Mutating an antibody Fv against a viral ACB domain

One aspartate stands out in the binding site of this ACB domain-containing protein from a viral metagenome. It sits in a helix just after a proline-containing loop, placing a negative charge close to a group of leucines.

Target sequence: MELNLEQQFQDYVALIKTKDPLPSDSDLLILYGLYKQSTQGDCNTPQPWSIQLAARARWDAWYKNYGMDRNVAMEKYIEKVNELMDEQNGGQ

Starting antibody Fv: VH: QVQLQQSGDDLVKPGASVKLSCKASGYTFTDYFMDWIKQRPGQGLEWIGRIDPRSGSTYYNEIFKGKATLTVDISSSTAYIQLSSLSSEDSAVYFCARDDRKRRAYDYWGQGTSVTVSS VL: DIQMTQSPASLSASVGETVTITCRTSGDTYFLLAWYQQKQGKSPQLLVYNVDRLLDGVPSRFSGSGSVTQYTLKISSLQPEDFGNYYCQHNFYEQATFGGGTKVEIK

Backbone model:
Amino acid sequence: MELNLEQQFQDYVALIKTKDPLPSDSDLLILYGLYKQSTQGDCNTPQPWSIQLAARARWDAWYKNYGMDRNVAMEKYIEKVNELMDEQNGGQ
Amino acid sequence: QVQLQQSGDDLVKPGASVKLSCKASGYTFTDYFMDWIKQRPGQGLEWIGRIDPRSGSTYYNEIFKGKATLTVDISSSTAYIQLSSLSSEDSAVYFCARDDRKRRAYDYWGQGTSVTVSS
Amino acid sequence: DIQMTQSPASLSASVGETVTITCRTSGDTYFLLAWYQQKQGKSPQLLVYNVDRLLDGVPSRFSGSGSVTQYTLKISSLQPEDFGNYYCQHNFYEQATFGGGTKVEIK
Repeated sequence: MELNLEQQFQDYVALIKTKDPLPSDSDLLILYGLYKQSTQGDCNTPQPWSIQLAARARWDAWYKNYGMDRNVAMEKYIEKVNELMDEQNGGQ
Repeated sequence: QVQLQQSGDDLVKPGASVKLSCKASGYTFTDYFMDWIKQRPGQGLEWIGRIDPRSGSTYYNEIFKGKATLTVDISSSTAYIQLSSLSSEDSAVYFCARDDRKRRAYDYWGQGTSVTVSS
Repeated sequence: DIQMTQSPASLSASVGETVTITCRTSGDTYFLLAWYQQKQGKSPQLLVYNVDRLLDGVPSRFSGSGSVTQYTLKISSLQPEDFGNYYCQHNFYEQATFGGGTKVEIK
């Protein structure tokens, strides 16, 4: 049986929700940026003003991946989730 | 057991300031953010801001900048909100809530403090 | 910042009915969405976090679902103790936002 990359990516989006505890804010921003690149491609909205801290951080995380192929973004997302789940299973 | 005990209700005059407290017990105070939430009579919940007790760093909803000031006293495990230049729109119940950064949700809430600004 | 719109603003239902509450967001919450119940005169209480994870001790008749910009809280087999106000919340990075609330009244 063969899973395509898109199915594997969606499985990993669901998997990270089960992590207890959830990742740090920094790691969540990395995952968010890769998730947006994977699902919507290159950032296509105006950069929020820097005073809008949360909106700006999410936008910057997405824009950081500008030009990245969608399949590459999915692979990097999966890799990052694996790293975070490995910390949960054996982190000291 | 986790408890957030808030200070008693206040009746205050327009233009004054008030400082409300939220004393935490039953957990390590510096491991969780403390958030403050406003609820006017018959209205919904409105996020004011949060403070990290470990560093003292604060984050505010834009509309409360200049109105609310969040502080903590680590030695007494107490969080504070100061509300300045009070007007009738500041009459509300104010809640403190523990923000679990691991789940990004408020698992424990204080009982709320009612502030009434008389005209 | 993310705006959150709940619907309906209020509803009435009989004991035993199933009700749903919808939270629409102006942007993707990346599963960082919670639901709270507030009974009149009381503090809010957490029901659901991460869209669909029930807090321990919450009855299984409550369920959350949704993704991206639309989320639902479902109460199956409504009980008298379920009346009150329900709020969705997004909490990510250094900000939080609540929905406008939904009042559930039992007929």

All structures and binding effects described here are predicted by computer rather than measured in a laboratory. Numbering runs sequentially along each chain and follows no antibody scheme. Binder residues are marked VH or VL.

At the start, that aspartate, target D25, forms salt bridges with VH R101 and VH R104. The aromatic residues VL Y30, F31, F92 and Y93 lie mostly against the target's helices, while VL D52 pairs with target K17. Each trial mutates the template, meaning the best design so far, and its mutations are carried forward only if the variant ranks higher.

Trial 1. Two mutations in VL CDR-L2, D to N at position 52 and R to K at position 53, make the modelled interaction much weaker. In the template, VL D52 forms a salt bridge with target K17, and VL R53 hydrogen-bonds to that lysine's backbone. The variant cannot be placed reliably on the target. Losing the aspartate's charge is a plausible cause, although the two mutations are not separated.

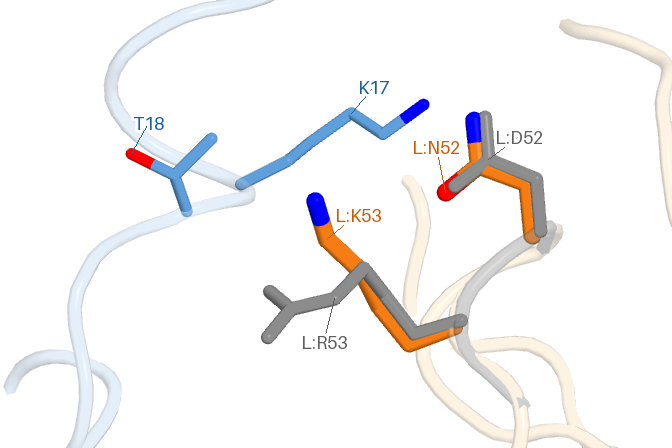
VL D to N at position 52 and R to K at position 53 are overlaid on the template's pose near target K17 and T18, with old side chains gray, new ones orange and target residues blue. Only one of the repeated predictions is pictured each time, with dashes for its possible hydrogen bonds; the discussion ignores those that don't recur across predictions.

Trial 2. With K to M at VH position 102 (CDR-H3) and F to I at VL position 92 (CDR-L3), the design ranks far lower. VH K102 rests on target P21, and VL F92 lies among target L28, L29, Y32 and R58. No dependable binding geometry emerges for the variant. Branched isoleucine may fit poorly in place of a flat ring, or the lysine's charge may be missed.

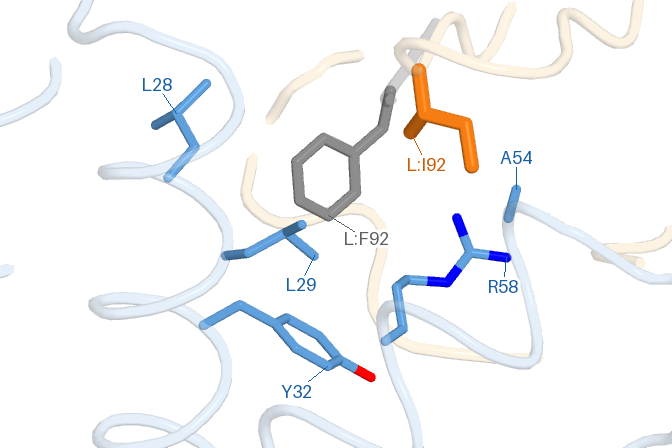
VL F to I at position 92 is overlaid near target L28, L29, Y32 and R58.

Trial 3. VL takes D to E at position 52 and F to M at position 92, and the modelled interaction gets much weaker. The salt bridge to target K17 and the packing around target L28 and L29 give way to an uncertain placement. Glutamate keeps the charge and methionine stays hydrophobic, so length or shape probably matters at one or both positions.

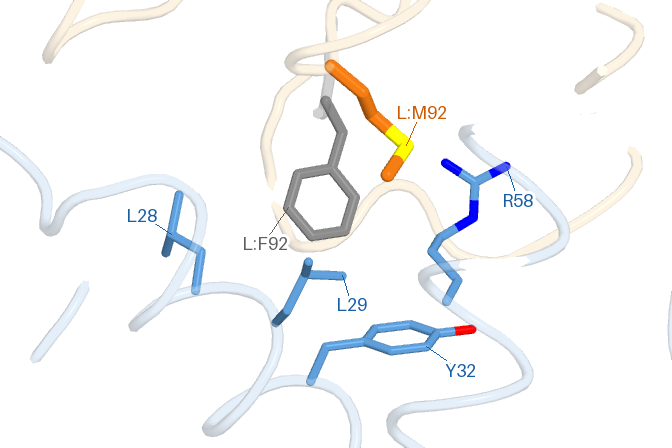
VL F to M at position 92 is superimposed beside target L28, L29, Y32 and R58.

Trial 4. Combining R to K at VH position 104 (CDR-H3) with D to W at VL position 28 (CDR-L1) gives a design that ranks lower. VH R104 bridges to target D25 and hydrogen-bonds to the backbone of target P23, while VL D28 hydrogen-bonds to target Y35. The new contacts are unresolved. Lysine may struggle to reach both partners of arginine's forked tip, and tryptophan puts bulk where a small polar group sits.

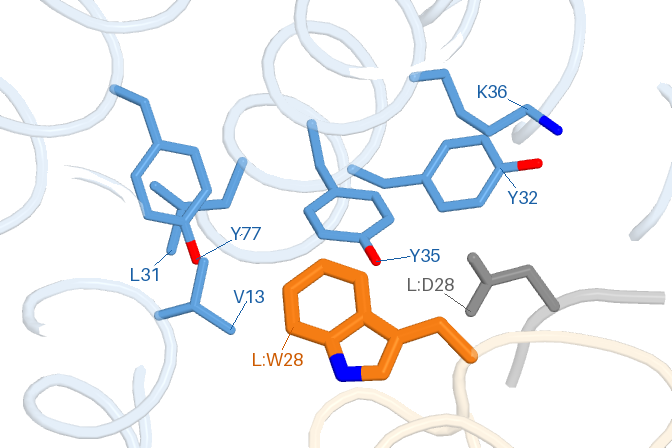
VL D to W at position 28 is shown with target Y32, Y35 and K36.

Trial 5. The mutations are R to W at VH position 104 and L to M at VL position 32 (CDR-L1), and the variant ranks far lower. VL L32 only grazes target L22 and L28, whereas VH R104 holds target P23 and D25. No convincing complex is predicted. Tryptophan cannot form a salt bridge, which makes it the likelier cause.

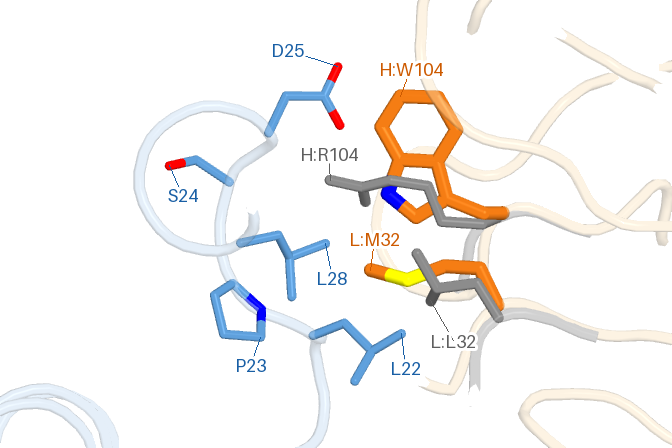
VH R to W at position 104 and VL L to M at position 32 are overlaid near target L22, P23, D25 and L28.

Trial 6. In VH CDR-H3, R to L at position 103 and R to E at position 104 greatly weaken the modelled interaction. VH R103 makes only glancing contact with target L22, and the variant has no clear docking position. Glutamate at VH position 104 would face target D25 with a like charge, so repulsion is a reasonable inference.

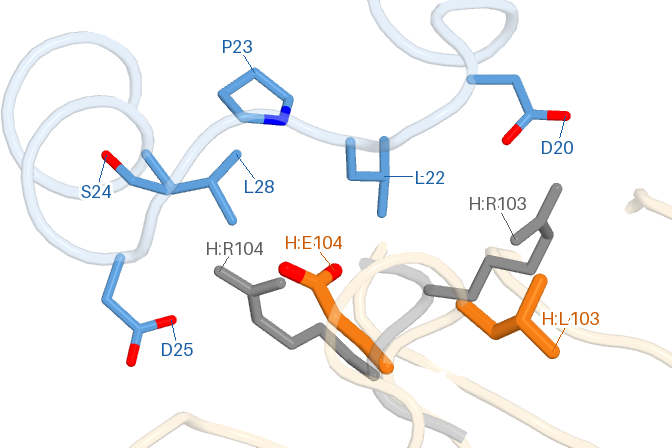
VH R to L at position 103 and R to E at position 104 are superimposed beside target L22, P23 and D25.

Trial 7. When VL receives L to I at position 32 and Y to W at position 93 (CDR-L3), the design ranks much lower. VL Y93 fits against target D25, L29, L53, A54 and A57, but the variant's placement is unreliable. The larger ring may crowd this space, or isoleucine's branching may disturb CDR-L1.

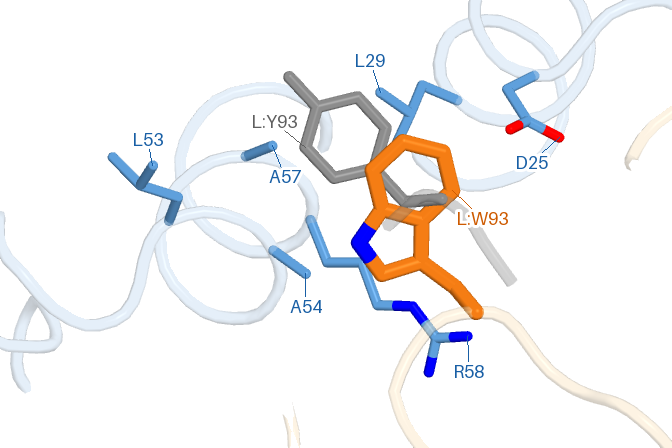
VL Y to W at position 93 appears with target D25, L29, L53, A54 and A57.

Trial 8. In VH CDR-H3, R to N at position 101 and K to R at position 102 make the modelled interaction stronger. VH N101 gives up the salt bridge to target D25 and just brushes target L22. VH R102 lies against target D20 as well as P21, while VL F92 loses its contact with target Y32. Arginine's broad, positive tip may suit the acidic loop, though either mutation could supply the gain. Both enter the template.

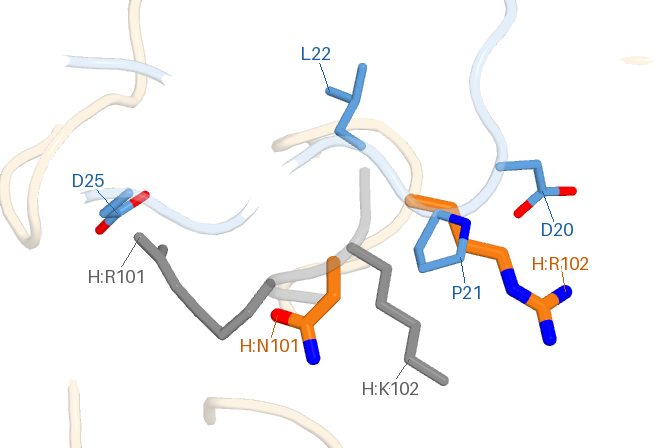
VH R to N at position 101 and K to R at position 102 are shown with target D20, P21, L22 and D25.

Trial 9. A variant with R to S at VL position 53 and E to R at VL position 94 (CDR-L3) ranks higher. Neither new side chain keeps a steady hold on the target. VL position 53 loses its hydrogen bond to the backbone of target K17, but VL N50 gains one. VL E94 lies at the edge of target D25, so replacing it may relieve repulsion. Both mutations are kept.

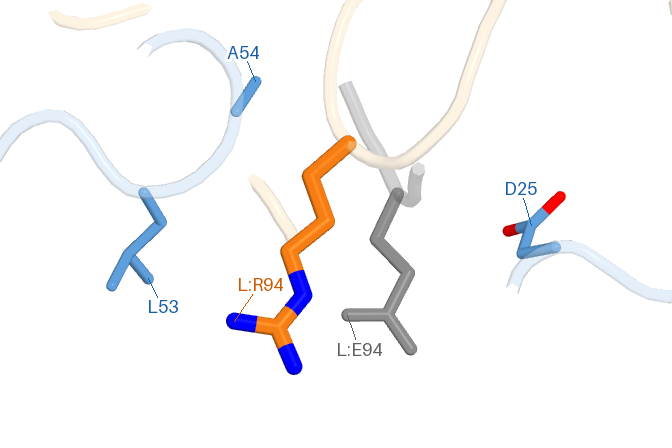
VL E to R at position 94 appears with target D25, L53 and A54.

Trial 10. After R to Y at VH position 104 and F to L at VL position 92, the modelled interaction is far weaker. In the template, VH R104 bonds to target P23 and D25, and VL F92 covers target L28, L29 and R58. The variant's contacts cannot be trusted. Loss of the charge, the aromatic ring or both may be responsible.

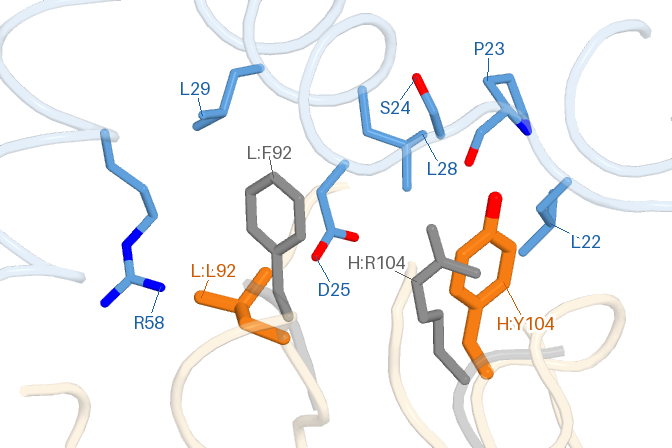
VH R to Y at position 104 and VL F to L at position 92 are overlaid near target P23, D25, L28 and L29.

Trial 11. VL carries L to I at position 32 and F to H at position 92, and the design ranks far lower. No well-defined complex results. Histidine is smaller and more polar than phenylalanine, probably a poor match for target L28 and L29. However, VL I32 also appears in trial 7 and could contribute to both losses.

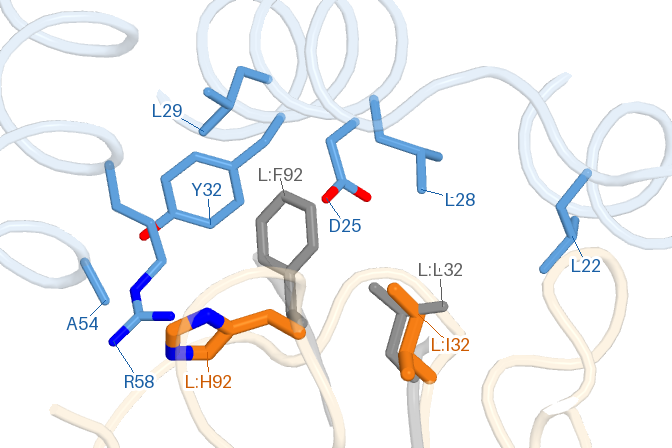
VL L to I at position 32 and F to H at position 92 are superimposed beside target L22, L28 and L29.

Trial 12. Introducing D to W at VL position 28 and N to W at VL position 50 (CDR-L2) weakens the modelled interaction sharply. In the current template, VL D28 forms a salt bridge with target K36, and VL N50 hydrogen-bonds with target K17. The variant's orientation is uncertain. Large rings seem ill suited to replace small polar partners of these lysines.

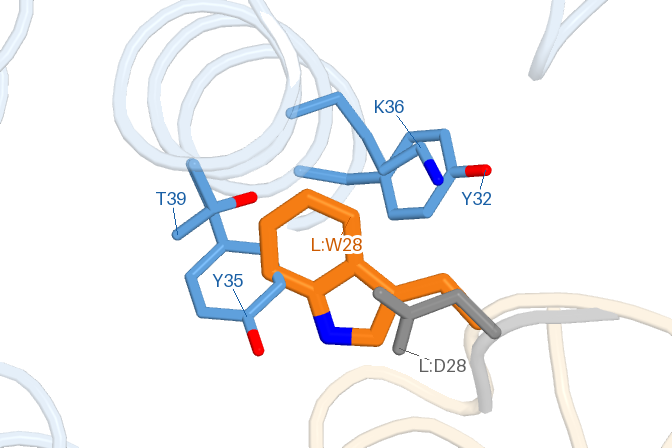
VL D to W at position 28 is overlaid near target Y32, Y35, K36 and T39.

Trial 13. With R to H at VH position 104 and Y to R at VL position 93, the design ranks much lower. It has no reliable placement, leaving only the old contacts as a guide. Short, mostly neutral histidine is unlikely to preserve the bridge to target D25. The new arginine also brings charge to a spot lined partly by nonpolar target L29, A54 and A57.

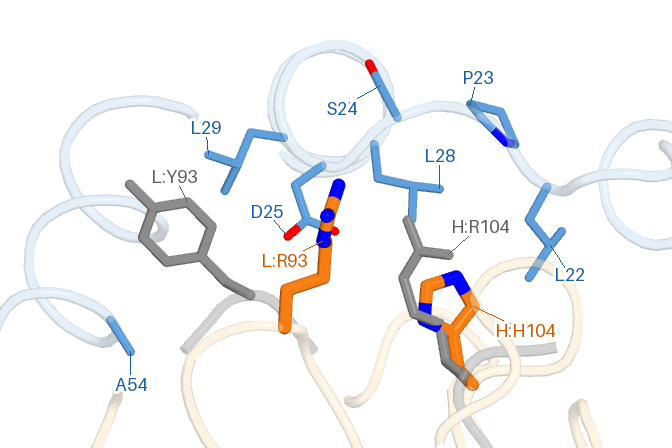
VH R to H at position 104 and VL Y to R at position 93 are superimposed beside target P23, D25, L29 and A54.

Trial 14. Pairing D to G at VL position 28 with N to W at VL position 50 makes the modelled interaction much weaker. The new contacts are again unclear, but glycine cannot bridge to target K36. Both this trial and trial 12 remove the aspartate and add VL W50, so neither change can be blamed alone.

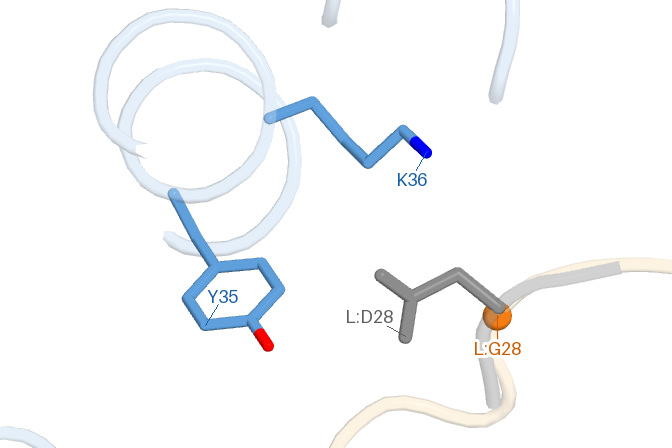
VL D to G at position 28 is overlaid near target Y35 and K36.

Trial 15. VL takes V to I at position 51 (CDR-L2) and Y to L at position 93, and the design ranks higher. VL position 51 has no lasting target contact before or after. VL L93 keeps the packing against target D25, L29 and A54 and trades target A57 for R58. Meanwhile, VL F92 leaves target R58, and VH R102 loses a salt bridge to target D20. Compact, nonpolar leucine may fit this spot better, though an indirect effect of VL I51 is possible. Both mutations join the template.

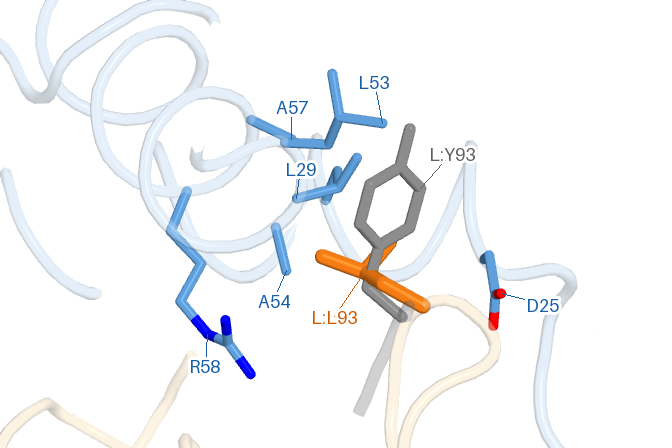
VL Y to L at position 93 is shown with target D25, L29, A54, A57 and R58.

Trial 16. In VH, D to S at position 31 (CDR-H1) and R to K at position 54 (CDR-H2) leave the modelled interaction essentially unchanged. Neither position engages the target consistently, with either the old or the new side chain. The template stays as it is.

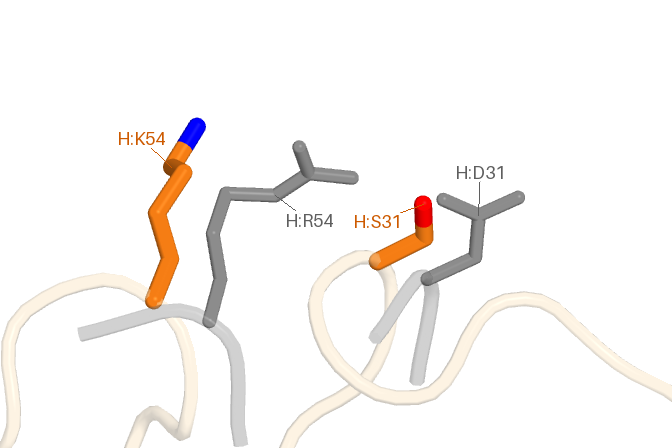
VH D to S at position 31 and R to K at position 54 are shown, with no target residue close enough to draw.

Trial 17. The variant with D to N at position 52 and R to K at position 54, both in VH CDR-H2, ranks lower. Neither position has a stable target contact before or after, so contacts do not explain the result. Because VH K54 is tolerated in trial 16, suspicion falls on VH N52 or the combination.

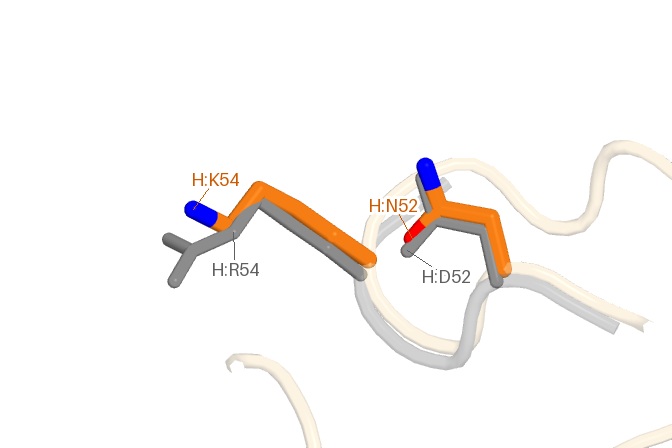
VH D to N at position 52 and R to K at position 54 appear with no target residue in drawing range.

Trial 18. VH receives D to S at position 31 and R to N at position 104, and the modelled interaction gets far weaker. VH N104 rests on target L22, without arginine's bonds to target P23 and D25. VH S31 makes no steady contact and is tolerated in trial 16, so losing the arginine is very likely the cause.

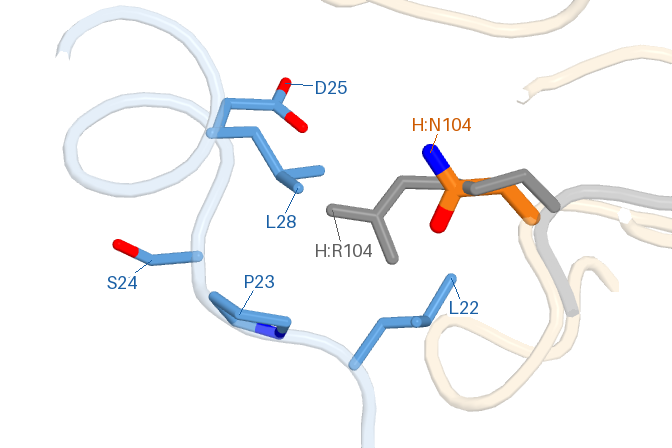
VH R to N at position 104 is shown with target L22, P23, S24, D25 and L28.

The best design overall comes from trial 15 and combines the mutations of trials 8, 9 and 15. It ranks far higher than the start, and its interface is predicted with confidence.

Final sequence: VH: QVQLQQSGDDLVKPGASVKLSCKASGYTFTDYFMDWIKQRPGQGLEWIGRIDPRSGSTYYNEIFKGKATLTVDISSSTAYIQLSSLSSEDSAVYFCARDDNRRRAYDYWGQGTSVTVSS VL: DIQMTQSPASLSASVGETVTITCRTSGDTYFLLAWYQQKQGKSPQLLVYNIDSLLDGVPSRFSGSGSVTQYTLKISSLQPEDFGNYYCQHNFLRQATFGGGTKVEIK

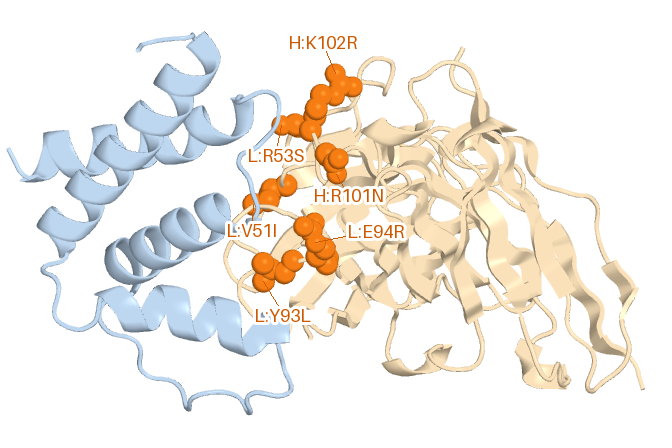
The final complex shows the target in pale blue and the binder in pale orange, with side chains that differ from the start as orange spheres.

Against this target, the predictions most clearly favor arginine at VH position 104, where it reaches both target D25 and the backbone of target P23. Every variant replacing it ranks lower, even the one with lysine, though each also carries a second mutation. Nearby, they favor phenylalanine at VL position 92 against target L28 and L29, leucine at VL position 93 against target L29, A54 and R58, and arginine at VH position 102 over target P21.

Around this center, the favored design meets the target's lysines with short acidic or polar side chains: VL D28 for target K36, and VL D52 and N50 near target K17. Several other contacts go untested. VL Y30 lies among target L31, Y32, Y35 and Y77, and VL F31 against target I16, K17 and L22. VL H90 and the framework residue VL I2 meet target R58, while VL D1 bonds to the backbone of target A54 and A55.

With the caution that paired mutations require, the predictions argue against acidic residues facing target D25, tryptophan at VL positions 28, 50 and 93, and arginine at VL position 93. They also discourage even conservative replacements of VH R104, VL D52 and VL F92.